# Changing a minibinder against a Mutator family transposase

The target is a Mutator family transposase from Mycobacteriaceae, and the sequence used here may be a single domain of it.

Target sequence: MIELSEQTIIDQLVLRLMGRYPTISESTVSSVVRDVHSRYDGRPLRDFVPLFVERHAKSELEKLTATTV

Starting binder, 90 residues: SPMILRKLKQAREDAIEGIELDKEGPATESEVLAFVYVLRRLIREGNLKVDPKVLKEIDEAEKAAGKDPLKTLKKLLPAIKKVVAAAEAQ

Co-folded model of the target and the binder:
């Protein structure tokens, strides 16, 4: 069982999404993830925050790749 | 405990969000199991009296998590609501 901080998990997510969307700059991927992540500030239960951040961020990044074709 | 109730209400809202997000991508076995774990943890930490039928629903969701995760999460949502109601009554 590995216990990682929420921020470490979010940092690793940014790296993974950079690899998945190689045409999108690191700063853009990081900004999208950070903005989505901020939607969950103050929630009393944090267990699902990284899951929801990943799903929302993927959706936003997919839109960016579709509109820049 | 007021904190346990707040966390249970958030779990209810998180399950609703998880179901809505699956319209853009599939729920996973890991997601369903995380809800099962969170519910069991909060029931234990809150020392909550919960209807055995609801506990059985949670156990069945654990068994079904790998077969059809979205369907299982949708079935788990009523169980979460019943745990919230139990916590409000206590």

The target site has a hydrophobic center, formed by the helical residues F48, L51 and F52. Around it lie Y40, R55, H56 and a loop bearing R43, P44, L45 and D47. The binder meets this surface with its first two helices and the loop between them.

Every structure and effect here comes from a computer's assessment of the interface, not from measurement. Each design is made from, and compared with, the template: the best design so far, initially the starting binder.

## Design 1: D to N at position 14

Binder D14, in helix 1, forms a salt bridge with target R43 and lies against F48 and F52. With asparagine, predicted affinity decreases. No reliable binding arrangement emerges, but since asparagine is similar in shape and neutral, the missing charge is a plausible cause.

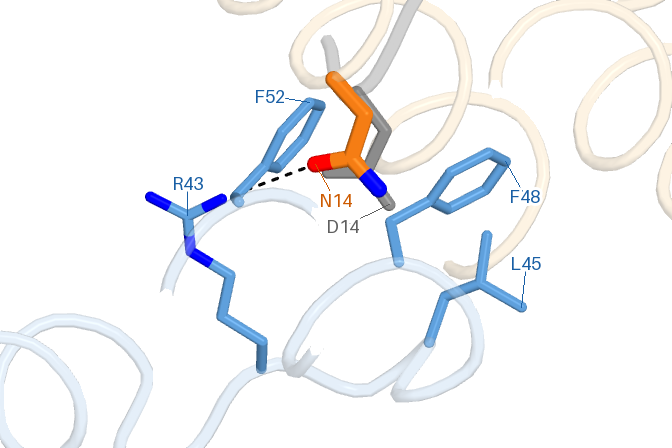
D to N at binder position 14, with the old side chain in gray, the new one in orange, and target R43, L45, F48 and F52 in blue. These views use one predicted model apiece and draw its polar contacts as dashes; the text counts only contacts that most of the models share.

## Design 2: F to K at position 35

Binder F35, in helix 2, rests against target F48. Computed binding goes down sharply with lysine, and the binder's placement becomes uncertain. A charged, flexible chain is probably a poor substitute for a ring beside this hydrophobic patch.

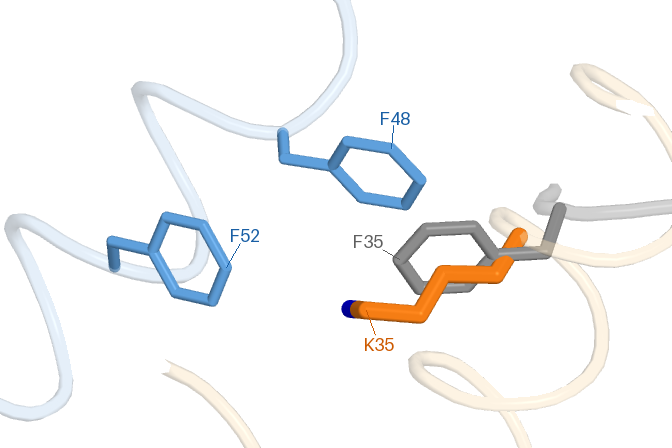
F to K at binder position 35, with target F48 and F52.

## Design 3: E to W at position 17

Binder E17, in helix 1, hydrogen bonds to target Y40 and H56, touches Y40 and F52, and forms a salt bridge with R43. Tryptophan is predicted to destabilize the complex. Its contacts cannot be read reliably, but a bulky neutral ring is unlikely to reproduce those polar interactions.

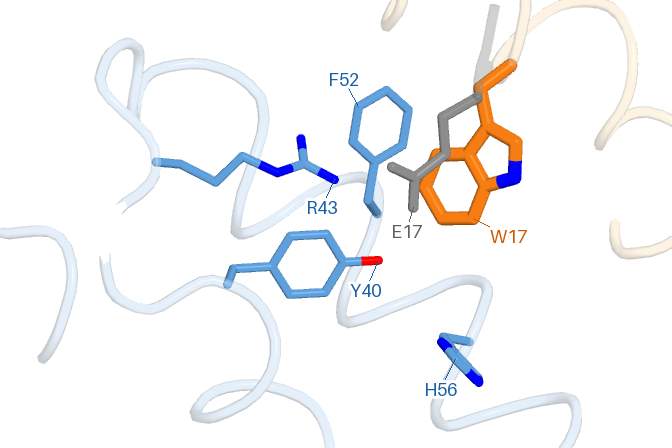
E to W at binder position 17, with target Y40, R43, F52 and H56.

## Design 4: K to W at position 7

Binder K7, early in helix 1, lies against target P44. Predicted affinity decreases with tryptophan, and the modelled arrangement is uncertain. Although aromatic rings often stack well on proline, this spot may suit a slimmer, more flexible chain.

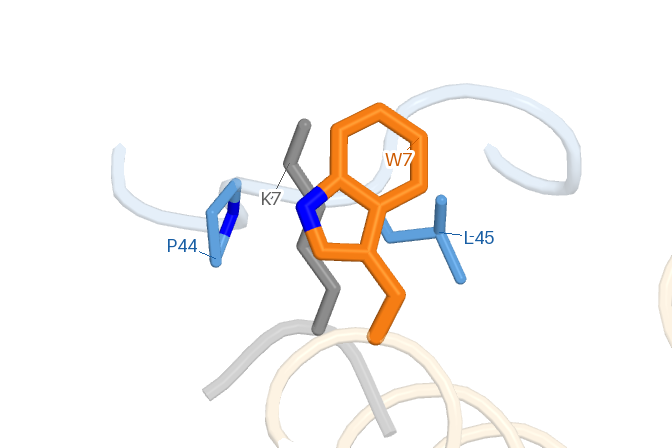
K to W at binder position 7, with target P44 and L45.

## Design 5: G to P at position 18

Binder G18, within helix 1, only grazes target F52 and R55. With proline, computed binding goes down. There is no dependable structure to inspect, but proline lacks the backbone hydrogen that helical bonding needs and may distort this contact helix.

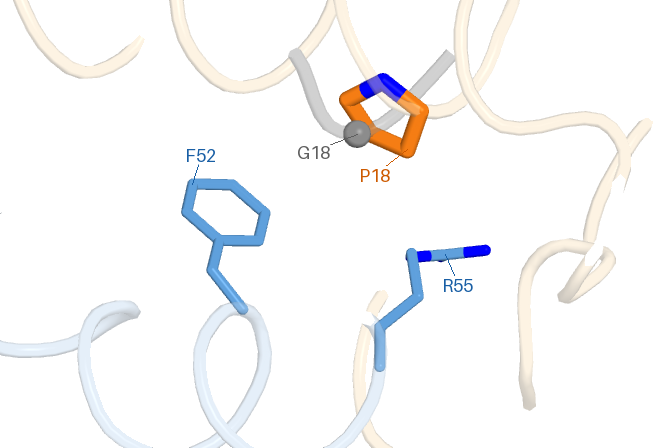
G to P at binder position 18, with target F52 and R55.

## Design 6: A to V at position 34

Binder A34, in helix 2, sets its methyl group against target F48. Valine is predicted to destabilize the complex, and where the binder sits is unclear. The branched side chain may crowd F48, and it is also less favorable in a helix than alanine.

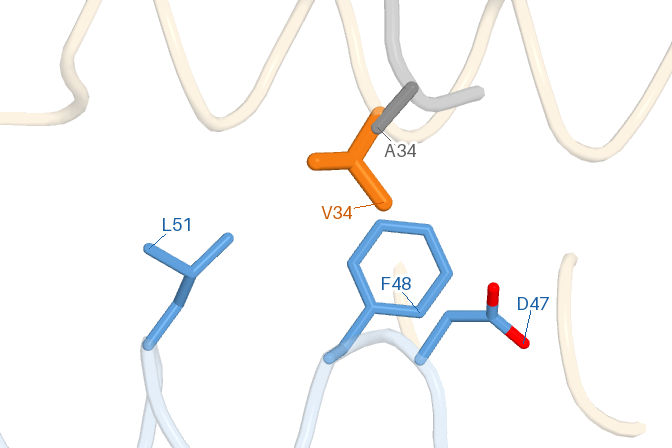
A to V at binder position 34, with target D47, F48 and L51.

## Design 7: Q to W at position 10

Binder Q10, in helix 1, runs along target R43, P44 and L45. Predicted affinity decreases with tryptophan. The model settles on no clear arrangement, so crowding of the target loop by the large ring remains a conjecture.

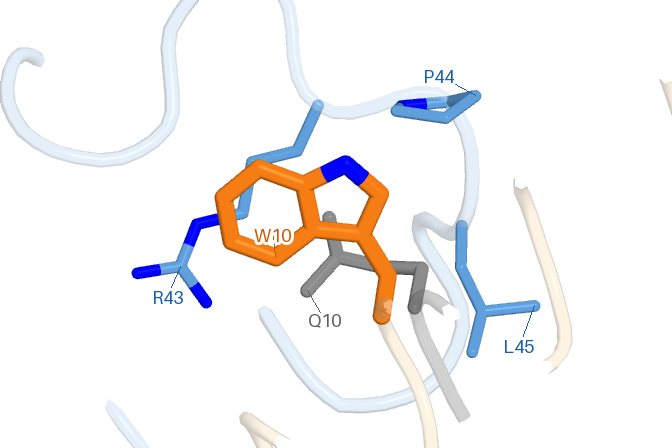
Q to W at binder position 10, with target R43, P44 and L45.

## Design 8: E to Y at position 31

Binder E31, in helix 2, touches target L51 and forms a salt bridge with R55. With tyrosine, computed binding stays about the same, and the change is not kept. Y31 retains the L51 contact without the salt bridge, so either the bridge adds little or the ring makes up for it.

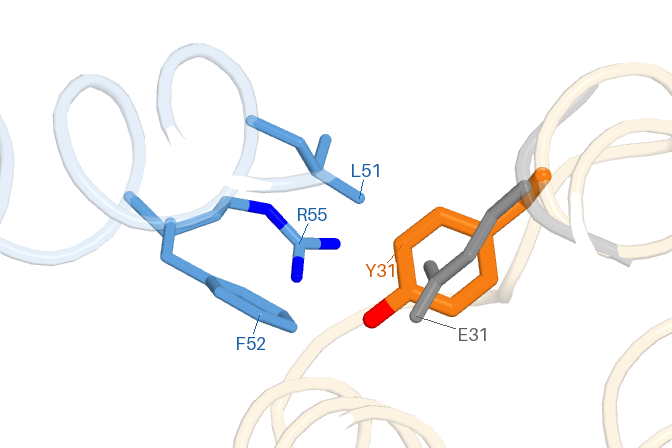
E to Y at binder position 31, with target L51, F52 and R55.

## Design 9: F to V at position 35

Valine replaces the binder ring that meets target F48. Computed binding goes down, though less than with lysine, and no trustworthy contacts emerge. Hydrophobic character alone seems insufficient, perhaps because valine lacks the ring's reach and broad face.

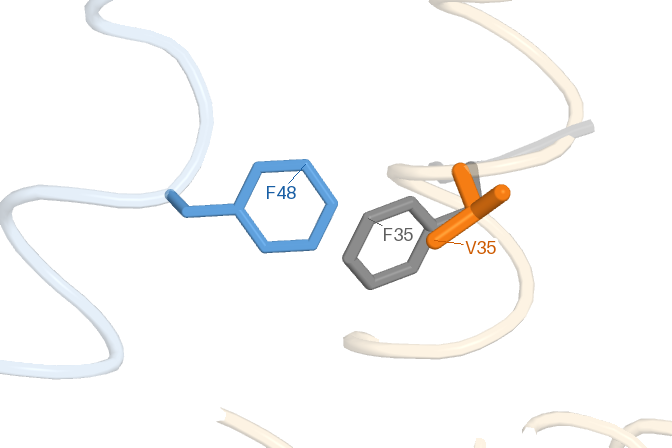
F to V at binder position 35, with target F48.

## Design 10: R to T at position 41

Binder R41, in helix 2, forms a salt bridge with target D47. Threonine is predicted to destabilize the complex. The resulting geometry is uncertain, but the likely cost is the charge pair, which a short neutral side chain cannot supply.

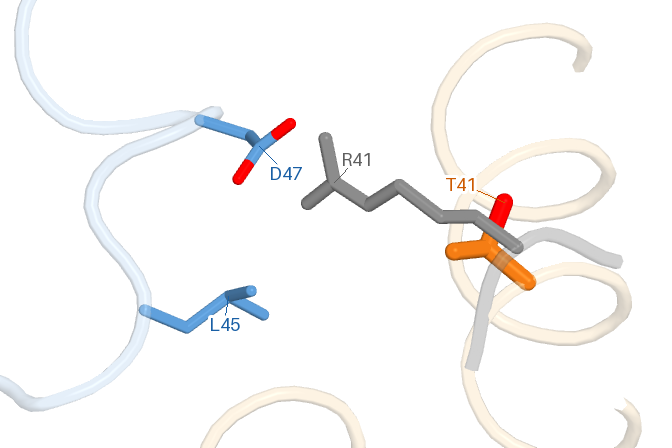
R to T at binder position 41, with target L45 and D47.

## Design 11: A to I at position 27

Binder A27, in the loop between helices 1 and 2, makes only glancing contact with target R55. With isoleucine, predicted affinity increases greatly, and this design becomes the template.

I27 itself still hardly reaches R55. Elsewhere, binder L21 and G25 gain backbone hydrogen bonds to target R55, and binder K7 gains contact with target L45. Binder E17 and L21 stop packing against target Y40 and H56, respectively. The isoleucine's own contacts do not explain the gain, but it may hold the loop in a shape that suits R55.

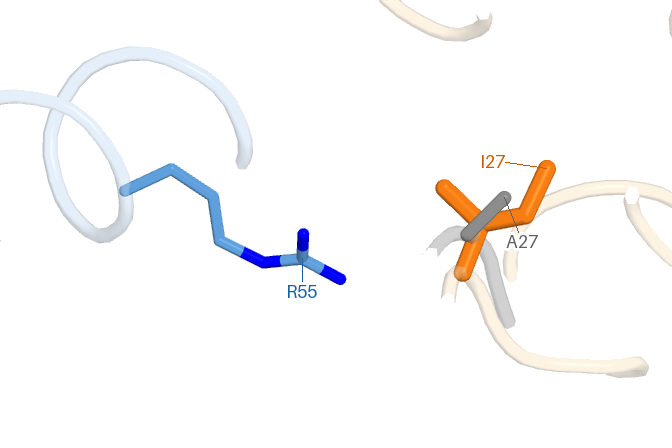
A to I at binder position 27, with target R55.

## Design 12: F to K at position 35

In the template carrying I27, binder F35 still rests on target F48. With lysine, predicted affinity decreases steeply. K35 touches F48, but binder A34 loses its contact with that ring, and binder L21 loses its backbone hydrogen bond to target R55. A charge at the hydrophobic center appears to unsettle the wider interface.

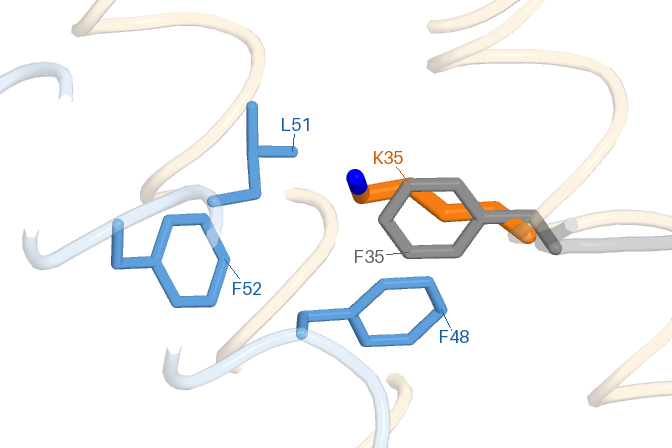
F to K at binder position 35, with target F48, L51 and F52.

## Design 13: E to H at position 31

Binder E31 again touches target L51 and pairs with R55. With histidine, computed binding goes down. H31 keeps the L51 contact and loses the salt bridge. Tyrosine does the same on the earlier template without a penalty, so these contacts alone do not explain the difference.

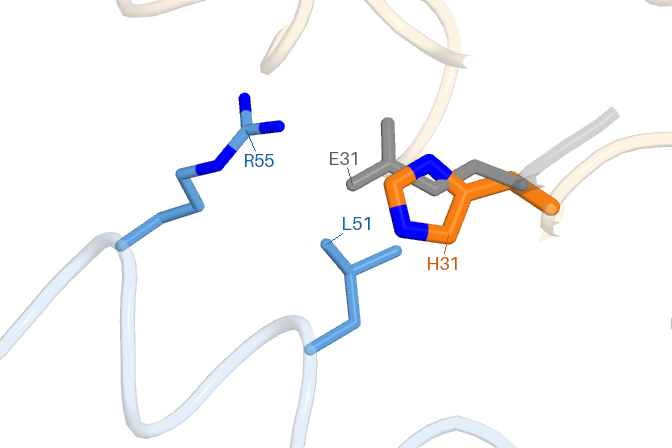
E to H at binder position 31, with target L51 and R55.

## Design 14: D to E at position 14

In this template's model, binder D14 lies against target F48 and F52, without a salt bridge to R43. Glutamate is predicted to destabilize the complex severely.

E14 keeps both ring contacts and bridges to R43. Binder M3 gains contact with target P44, while binder Q10 leaves P44 and hydrogen bonds to the backbone of target L45. Binder L21 loses its backbone bond to target R55. The longer side chain may shift helix 1, at a cost the new contacts do not repay.

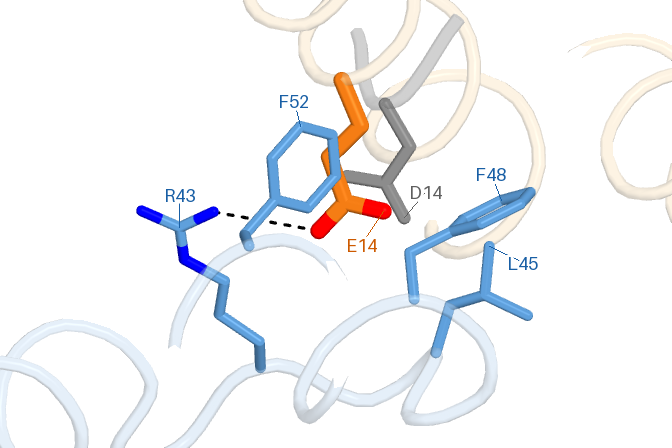
D to E at binder position 14, with target R43, L45, F48 and F52.

## Design 15: F to Y at position 35

Tyrosine adds a hydroxyl to the binder ring facing target F48. Predicted affinity is essentially unchanged, and the template keeps F35. Y35 preserves the F48 contact, which, alongside the lysine and valine results, suggests that the aromatic ring is what matters.

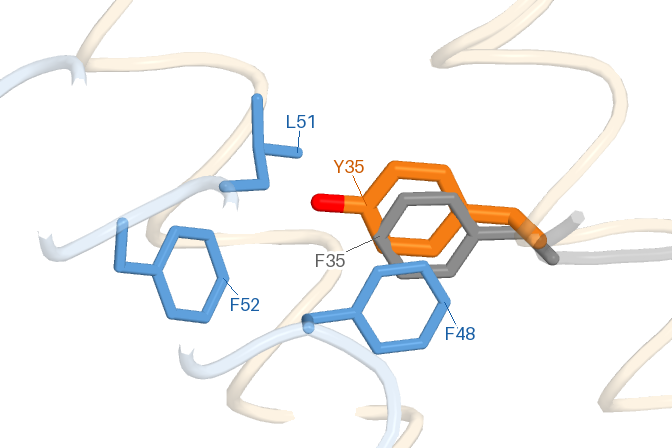
F to Y at binder position 35, with target F48, L51 and F52.

## Design 16: G to E at position 25

Binder G25, in the loop, makes a backbone hydrogen bond to target R55. With glutamate, computed binding goes up, and E25 joins I27 in the template. E25 keeps the backbone bond, lies along R55, and forms salt bridges with target R55 and K58. Its negative charge probably complements this positive edge of the site.

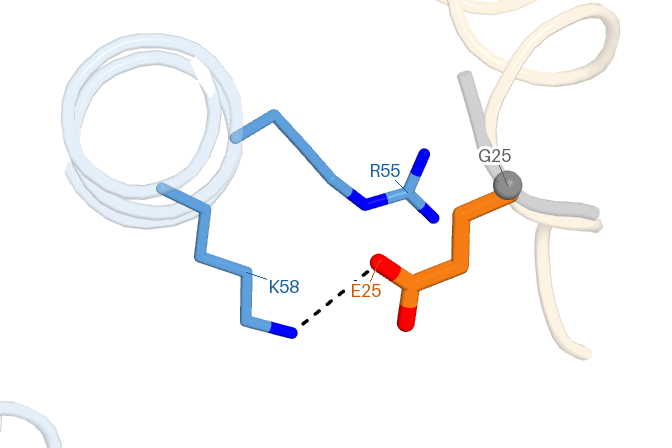
G to E at binder position 25, with target R55 and K58.

## Design 17: D to I at position 14

In the template carrying E25 and I27, binder D14 forms a salt bridge with target R43 and touches F48 and F52. With isoleucine, predicted affinity decreases greatly. I14 still meets both rings, but the R43 bridge disappears, as does the one between binder E25 and target R55. Hydrophobic contact apparently cannot replace a short acidic side chain here.

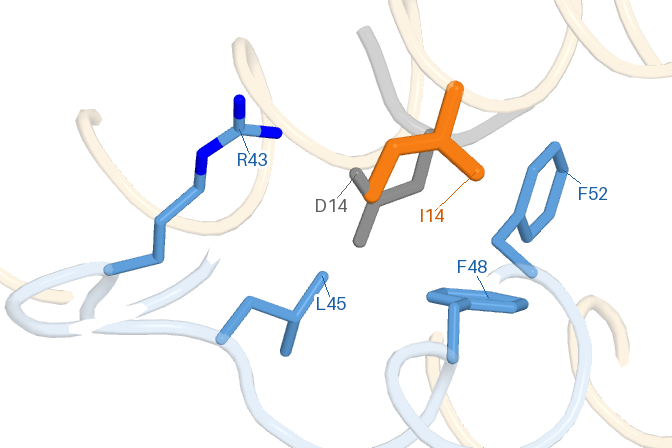
D to I at binder position 14, with target R43, L45, F48 and F52.

## The final design: G to E at position 25 and A to I at position 27

Design 16 is the best overall. Its predicted affinity is far higher than that of the starting binder, and its interface is modelled with confidence.

Final sequence: SPMILRKLKQAREDAIEGIELDKEEPITESEVLAFVYVLRRLIREGNLKVDPKVLKEIDEAEKAAGKDPLKTLKKLLPAIKKVVAAAEAQ

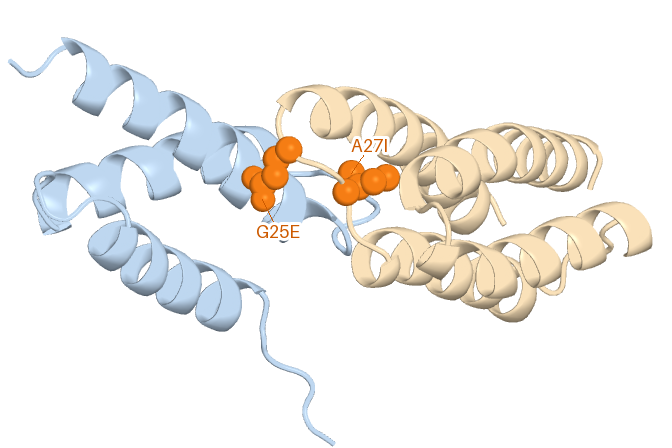
The final complex, with the target in pale blue, the binder in pale orange, and the changed binder side chains E25 and I27 as orange spheres.

## What this target wants from a binder

Around target F48, the predictions favor an aromatic ring, F or Y, at binder position 35 and a small alanine at 34. Binder L21 and V38 also cover the hydrophobic surface, though neither is varied here.

At the rim, they favor complementary charges: binder D14 near target R43, binder R41 opposite target D47, and binder E25 beside target R55 and K58. Isoleucine at binder position 27 brings the largest predicted gain, possibly by presenting the loop backbone to R55. Binder position 31 accepts glutamate or, on the starting template, tyrosine, while histidine fares worse where it is tried.

In the binder, the predictions disfavor lysine or valine at 35, valine at 34, threonine at 41, proline at 18, and tryptophan at 7, 10 or 17. Position 14 seems to need both the charge and the length of aspartate, since asparagine, glutamate and isoleucine all lower computed binding.